# Mutating a minibinder against a NifU domain protein

The target is the NIF system FeS cluster assembly NifU C-terminal domain-containing protein from Hyphomicrobiales.

Target sequence: MTTLDSGGCPRSEGSSASEAETMRLILQAIAEARPGIQADGGDIEFLGLRGHRVEVRLTGKCLTCALAGQTLGAIRRRLMEALDQPVMVVPIME

Starting binder sequence: PSIYRITLKFIIKTKSGEIYNLTLTAEYDENGISTYKIKSDIKNEKVLSTISDWLMETFPGPDSTVSKRDLLAFKFMLEEDLKEDIELIYQN

In silico complex, binder last:
């Protein structure tokens, strides 16, 4: 019993151009932040966009309130500059 | 001491007629928020978690200010949690 679950990298070219650009910018911002998170012993994974919430999984030792806030805030700031709509970056797991 | 404080007050009026008062207090230094307090008559744990997330991400350090876009993000997230339109009144 094996299902092919490739994760969150869909090849949907049928999405609206605005939504596709938004997703691209989100993935880019997360990819830019990821090496720094990994250097601190953690990791980040994009889970999806739900309304105005950019949902992520943040794992590892750097999950303390202060480090998590700084990490998510930095990503949010870049997204707020790149996107023309307000968003928040919400951690989904402990 | 290099500890700073900010206090934010809101009134949330829902379309169904509920009125909630919300006071957020954060203490922070050069490294970010060290403590915070949510004082409210809101009982919904999901809403309280959203308020905490918004506060932590909006004030990553001293001299942060609340922009119109920050308030819109807050309003939209609260509406998503409450599943109804709200009026978010910022009292400062």

All structures and binding outcomes here are computed predictions, not measurements made at the bench.

Round 1. The starting binder, our first reference, takes Thr50 to Tyr and Glu80 to Trp. The way I see it, the pair is a predicted loss for binding. Thr50 hydrogen-bonds to target Arg53, while Glu80 forms a salt bridge with that arginine and a hydrogen bond to the target's His52 backbone. The variant cannot be placed reliably, so I can only infer that bulky aromatics suit these polar contacts poorly.

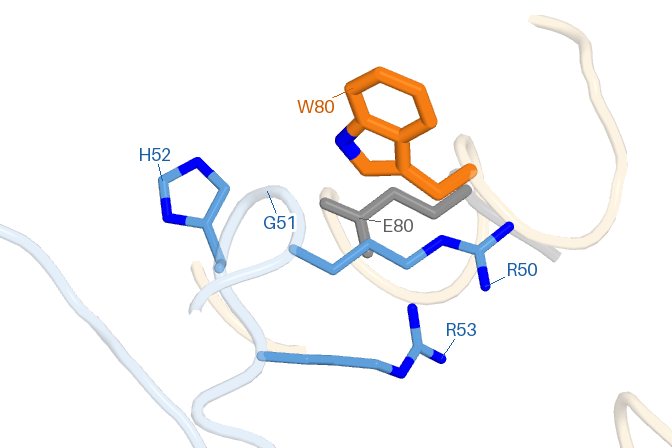
Glu80 to Trp, overlaid on the reference pose, with the old side chain gray, the new one orange, and target Arg50, Gly51, His52 and Arg53 blue. In every panel, a dashed line is a polar contact in that particular model; a bond that most other predictions lack is treated as absent in the text.

Round 2. Binder Asp53 to Leu, in the first helix, has a strongly positive predicted binding outlook. Aspartate only grazes target Met88 and Val90, whereas leucine settles against both and Pro91, probably because this nonpolar patch prefers hydrocarbon to charge. Binder Glu57 gains a salt bridge and Thr58 a hydrogen bond to target Arg76, though hydrogen bonds to target Gln70 and Arg53 disappear. This becomes the reference.

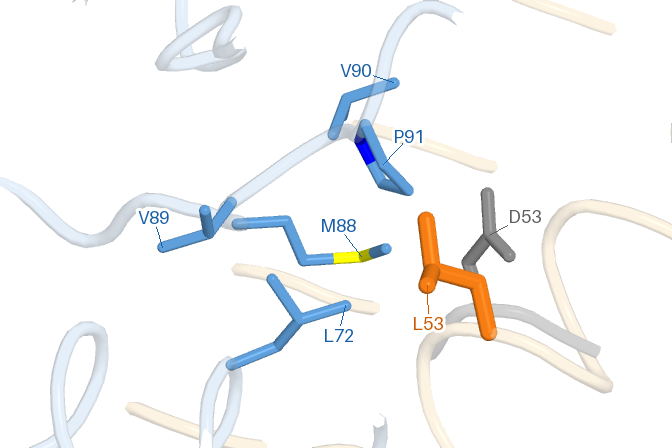
Asp53 to Leu beside target Met88, Val90 and Pro91.

Round 3. The model suggests that binder Ile51 to Glu with Phe76 to Ala leaves affinity higher than before. Position 51 has no lasting target contact either way. On the second helix, Ala76 still meets target His52 and Pro86, so the ring seems dispensable, and binder Glu80 now also rests against His52. The contacts do not reveal which mutation helps. Both are carried forward.

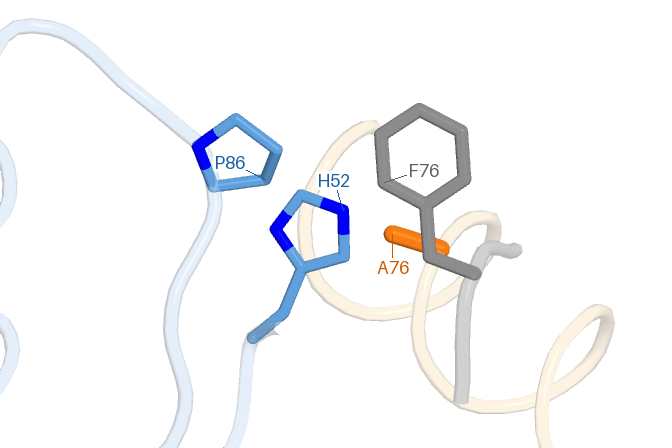
Phe76 to Ala beside target His52 and Pro86.

Round 4. I read binder Ser34 to Pro with Arg69 to Met as a predicted gain for binding. Proline, in the third strand, firms up a faint contact with target Ala66. On the second helix, methionine gives up arginine's salt bridge to target Asp84 but keeps target Met80 and lies along Asp84, Gln85 and Pro86. Better packing at either site could explain the gain, and both mutations join the reference.

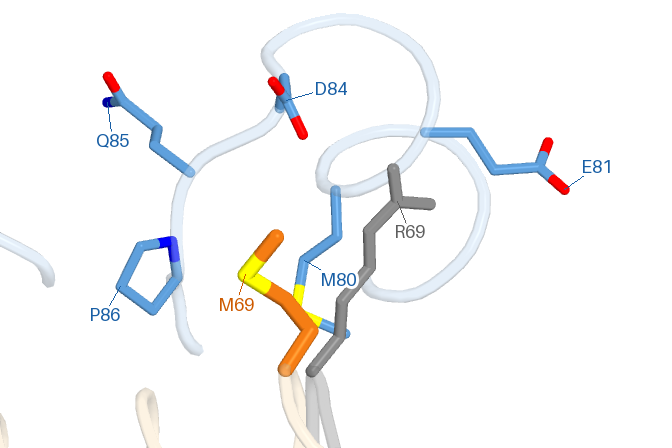
Arg69 to Met near target Met80, Asp84, Gln85 and Pro86.

Round 5. For binder Ile33 to Lys with Glu80 to Asp, the computed binding outlook is strongly negative. Lysine loses isoleucine's glancing touch on target Ala66. Aspartate retains the salt bridge to target Arg53, but binder Thr58 loses its hydrogen bond to target Arg76. These modest changes do not fully explain so large a drop.

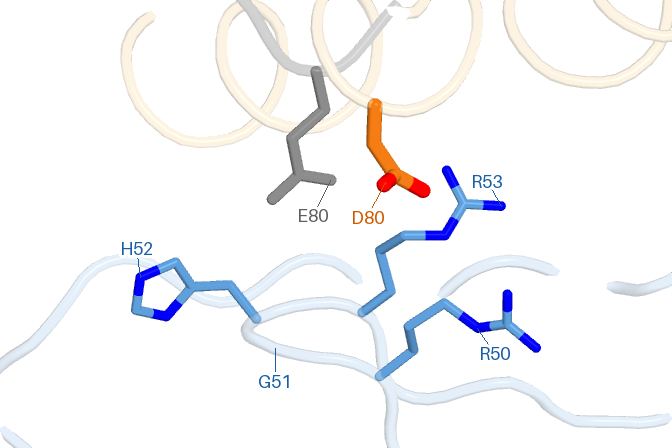
Glu80 to Asp near target Arg50, His52 and Arg53.

Round 6. Binder Leu53 to Phe with Met77 to Phe leaves modelled affinity far lower than before. Phe53 keeps target Val90 and Pro91 but loses Met88, as does binder Trp54. Phe77 adds target His52 and Val87 to methionine's partners, Arg53 and Met88. One or both rings may be too bulky for the surrounding fit, so reaching new neighbors need not help.

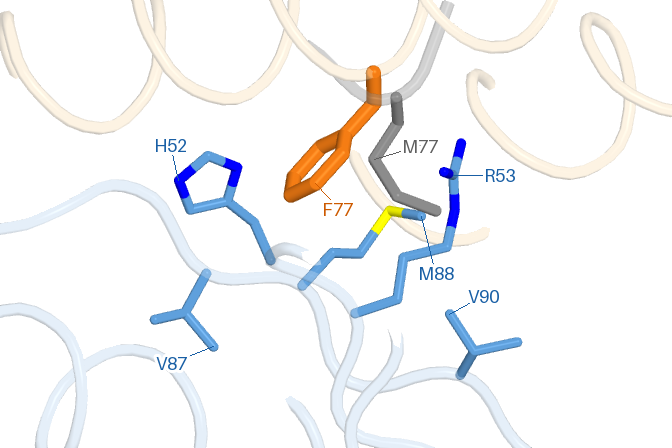
Met77 to Phe among target His52, Arg53, Val87 and Met88.

Round 7. As I see it, binder Glu57 to His with Ala76 to Val is a large predicted loss. Glu57 lies against target Leu72, Gly73, Arg76 and Val89 and pairs its charge with Arg76. Histidine touches only target Gly69, Leu72 and Gly73. Binder Val76 keeps target His52 and adds Pro86, so the missing salt bridge is my main suspect, though neither mutation is tested alone.

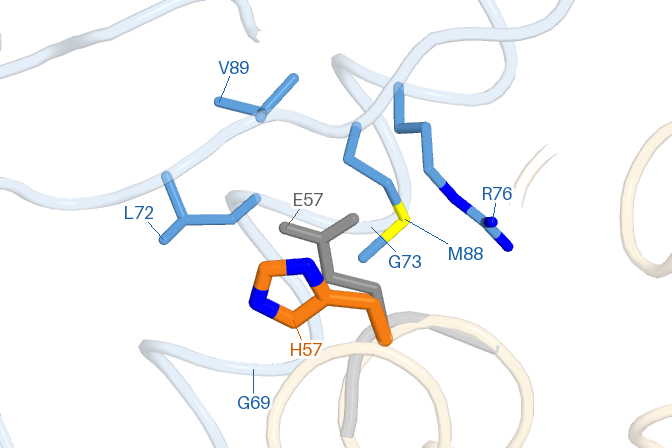
Glu57 to His near target Gly69, Leu72, Gly73 and Arg76.

Round 8. Binder Ile38 to Val with Met77 to Asn has a sharply negative predicted binding outlook. In the reference, Ile38 makes no persistent target contact, while Met77 leans on target Arg53 and Met88. Short, polar asparagine probably cannot replace that packing, although the change at 38 could also disturb the binder's fold. No trustworthy pose emerges to settle the matter.

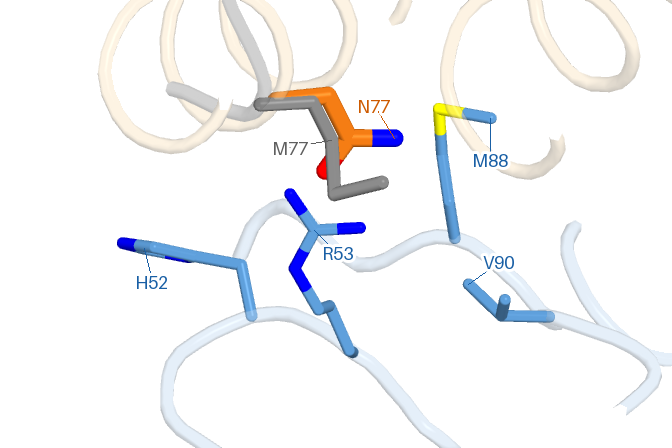
Met77 to Asn, overlaid on the reference pose, near target Arg53 and Met88.

Round 9. The model suggests that binder Leu53 to Ile with Leu72 to Val leaves affinity about where it was. Ile53 holds target Met88 and Pro91 but lets go of Val90, and Val72 preserves the contact with target Pro86. Similar aliphatic side chains appear to be tolerated here. The reference stays as it is, with both leucines.

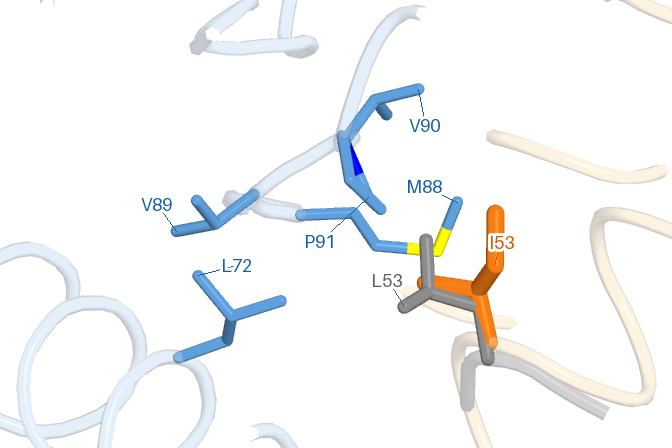
Leu53 to Ile beside target Met88, Val90 and Pro91.

Round 10. To my eye, binder Thr58 to Tyr is a large loss for predicted binding. Threonine, on the first helix, hydrogen-bonds to target Arg76. Tyrosine also has a hydroxyl, but carries it at the far end of a ring that may not fit. The variant's placement is too uncertain to confirm this.

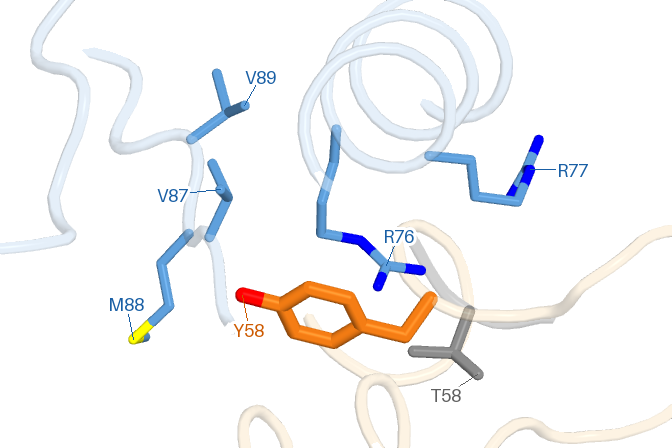
Thr58 to Tyr near target Arg76, Arg77 and Met88.

Round 11. For binder Thr58 to Met, the computed binding outlook is strongly negative. Methionine rests against target Arg76, but the hydrogen bond is gone. Together with the tyrosine result, this suggests that the position needs a small polar side chain, and that simply touching the arginine is not enough.

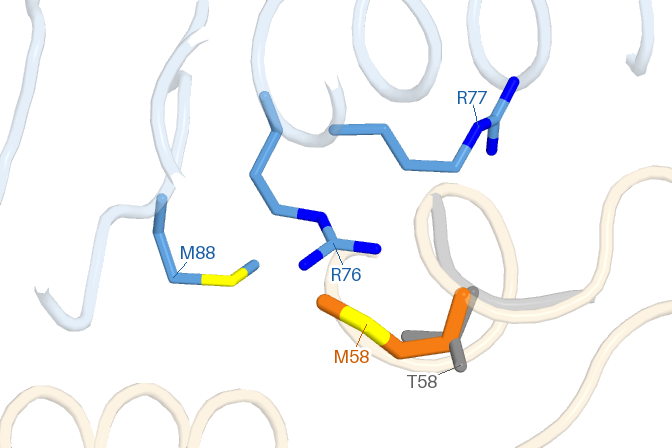
Thr58 to Met near target Arg76, Arg77 and Met88.

Round 12. Binder Glu57 to Gly with Asp70 to Leu leaves expected affinity far below the reference. These two acids, one on each helix, both form salt bridges with target Arg76. The variant has neither charge and yields no dependable bound structure. Leaving the arginine unpaired is a plausible cause, and glycine may also loosen the helix.

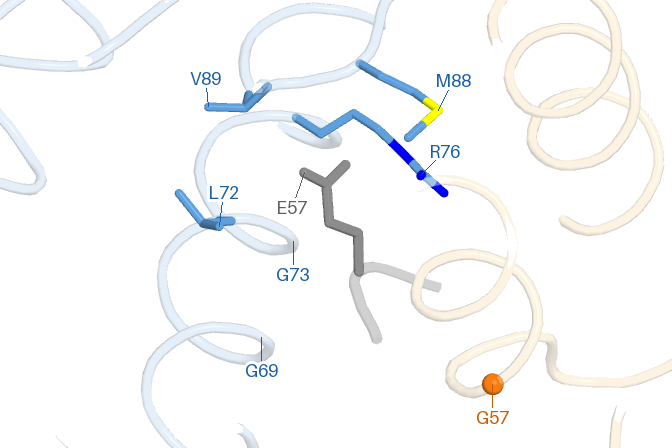
Glu57 to Gly, overlaid on the reference pose, near target Leu72, Arg76 and Val89.

Round 13. I take binder Thr58 to Met with Met77 to Val as a predicted loss. Met58 trades the hydrogen bond to target Arg76 for contact with Met88, while binder Leu53 slips off target Met88 and Val90. Val77 keeps target Arg53 and Met88 and adds His52. The drop is milder than with Met58 alone, so valine seems to soften it, but that does not show it would help the reference.

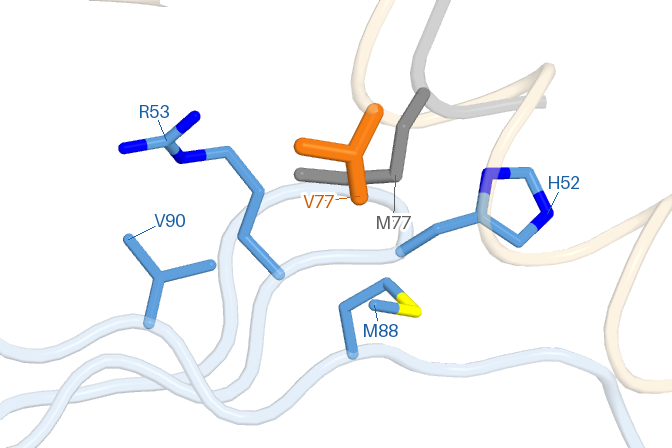
Met77 to Val among target His52, Arg53 and Met88.

Round 14. Binder Glu57 to Asp with Met69 to Leu has a very poor predicted binding outlook. Aspartate keeps the charge but is one carbon shorter, and it loses the salt bridge to target Arg76 along with packing against target Leu72 and Val89. Leu69 stays on the target loop but no longer reaches Met80. Reach may matter at both positions.

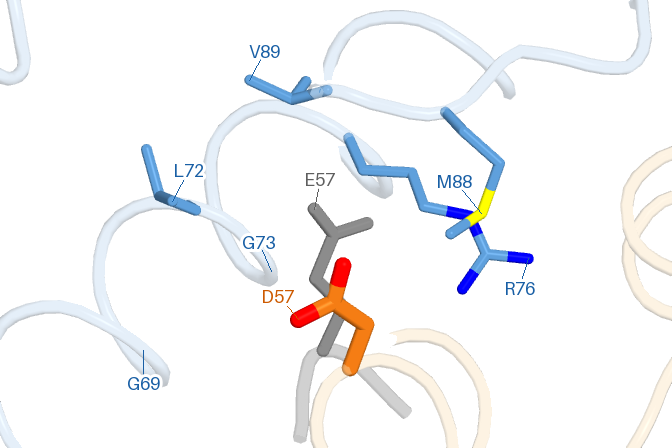
Glu57 to Asp near target Leu72, Gly73, Arg76 and Val89.

Round 15. The model suggests that binder Glu57 to Val with Asp70 to Asn leaves affinity much lower than before. Asparagine resembles aspartate in shape, but neither new residue can form a salt bridge with target Arg76. No reliable complex is predicted, so the importance of those charges remains an inference, consistent with round 12.

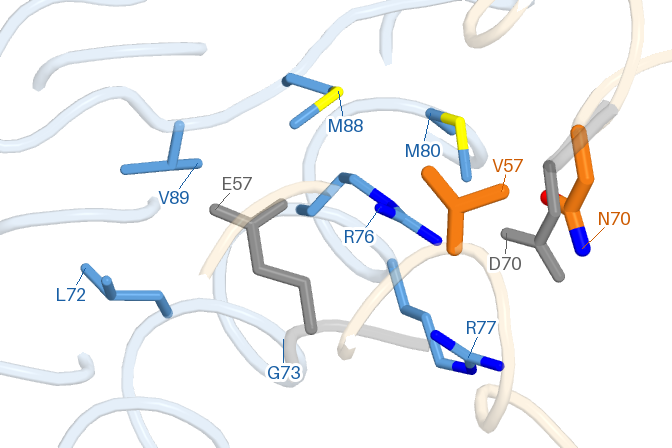
Glu57 to Val and Asp70 to Asn, overlaid on the reference pose, near target Gly73, Arg76 and Met80.

Round 16. The way I see it, binder Pro34 to Ala with Met69 to Ile is a loss for computed binding. Alanine only brushes target Ala66, where proline sits snugly. Isoleucine retains methionine's partners, target Met80, Asp84, Gln85 and Pro86. The contacts point toward position 34, although a beta-branched residue in the second helix could carry its own cost.

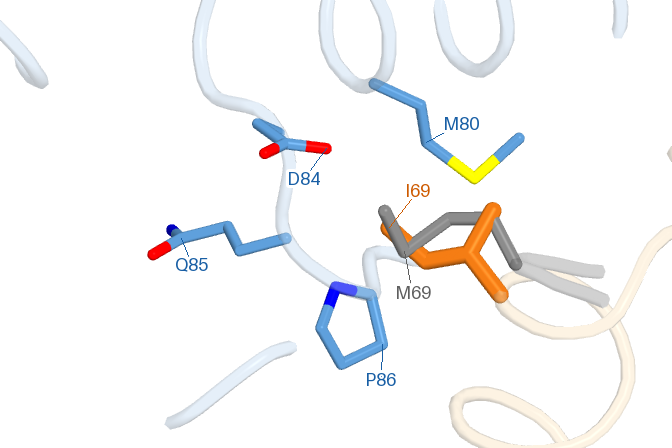
Met69 to Ile near target Met80, Asp84, Gln85 and Pro86.

Round 17. For binder Glu57 to Asp with Glu80 to Gln, the predicted binding outlook is strongly negative. The first mutation shortens the acid paired with target Arg76, and the second neutralizes the one paired with target Arg53. Both salt bridges may suffer, but the pose is too doubtful to read new contacts from it.

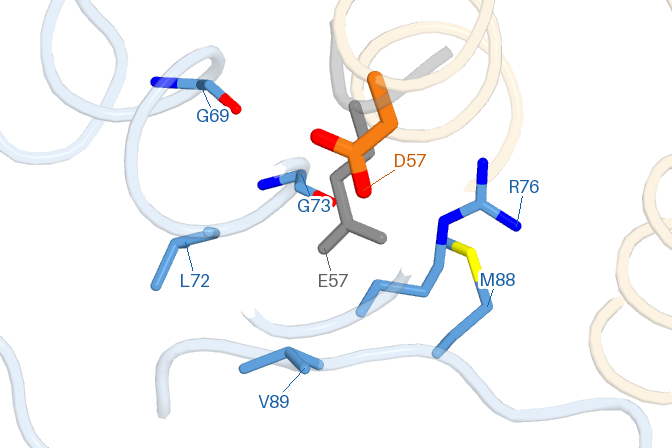
Glu57 to Asp beside target Leu72, Arg76 and Val89.

Round 18. Binder Asp70 to Met with Ala76 to Thr leaves modelled affinity far lower than before. Methionine cannot keep the salt bridge to target Arg76, and threonine adds bulk where alanine meets target His52. The variant has no convincing placement. Since binder Glu57 is still present, one acid may be too little for that arginine, though threonine could share the blame.

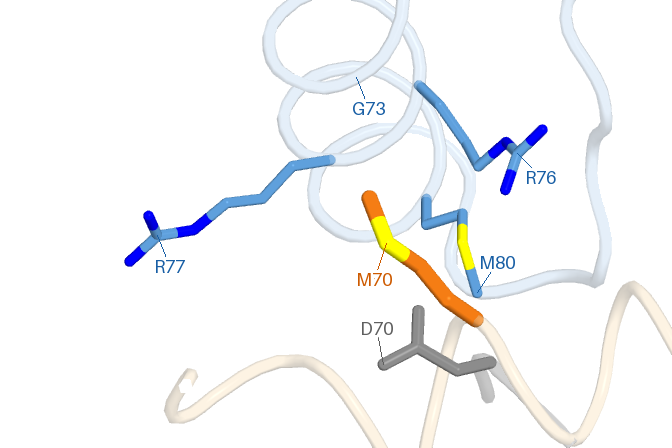
Asp70 to Met near target Gly73, Arg76, Arg77 and Met80.

Round 19. I read binder Met69 to Ile with Asp81 to Gln as a large predicted loss. Met69 spans target Met80 and the Asp84 to Pro86 loop, while Asp81 only skims target Arg53. Isoleucine keeps its contacts in round 16, so the charge at 81 may matter more than its light touch implies. Without a credible pose, the cause stays open.

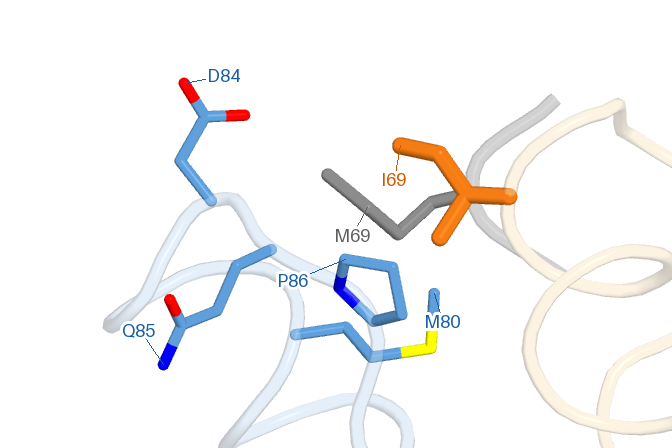
Met69 to Ile beside target Met80, Gln85 and Pro86.

The best design overall is the round 4 reference, which carries Ser34 to Pro, Ile51 to Glu, Asp53 to Leu, Arg69 to Met and Phe76 to Ala. It is predicted to bind far better than the start, and its interface is modelled with confidence.

Final binder sequence: PSIYRITLKFIIKTKSGEIYNLTLTAEYDENGIPTYKIKSDIKNEKVLSTESLWLMETFPGPDSTVSKMDLLAFKAMLEEDLKEDIELIYQN

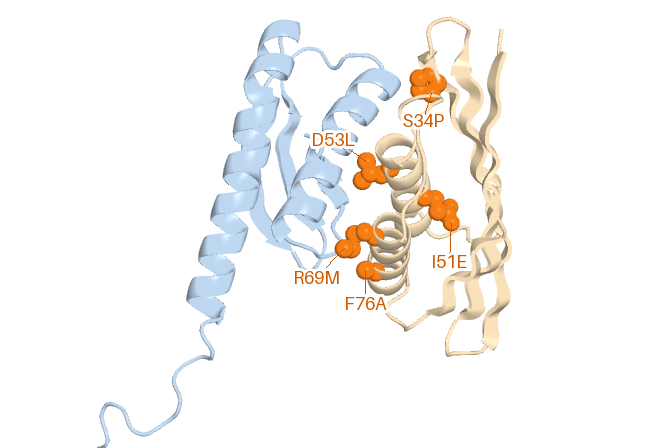
The whole final complex, with the target pale blue, the binder pale orange and side chains that differ from the start as orange spheres.

The predictions favor a binder that covers the target's nonpolar patches with moderately sized side chains. The clearest case is binder position 53, where leucine suits target Met88, Val90 and Pro91, and isoleucine appears tolerable. Paired mutations give less direct support for binder Met69 along target Met80 and the following loop, binder Met77 against target Arg53 and Met88, binder Pro34 on target Ala66, and a small binder Ala76 beside target His52.

They also favor precise polar partners for the target's arginines. Target Arg76 is best served by binder Glu57, Asp70 and Thr58, which supply a long acid, a second acid and a small hydrogen-bonding group. Target Arg53 pairs with binder Glu80, with Asp81 nearby. On the binder, the predictions argue against neutralizing these acids, shortening the glutamates, putting aspartate at 53 or asparagine at 77, enlarging position 58, and adding aromatic rings at 50, 53, 77 or 80, bearing in mind that most of these warnings come from mutations tested in pairs.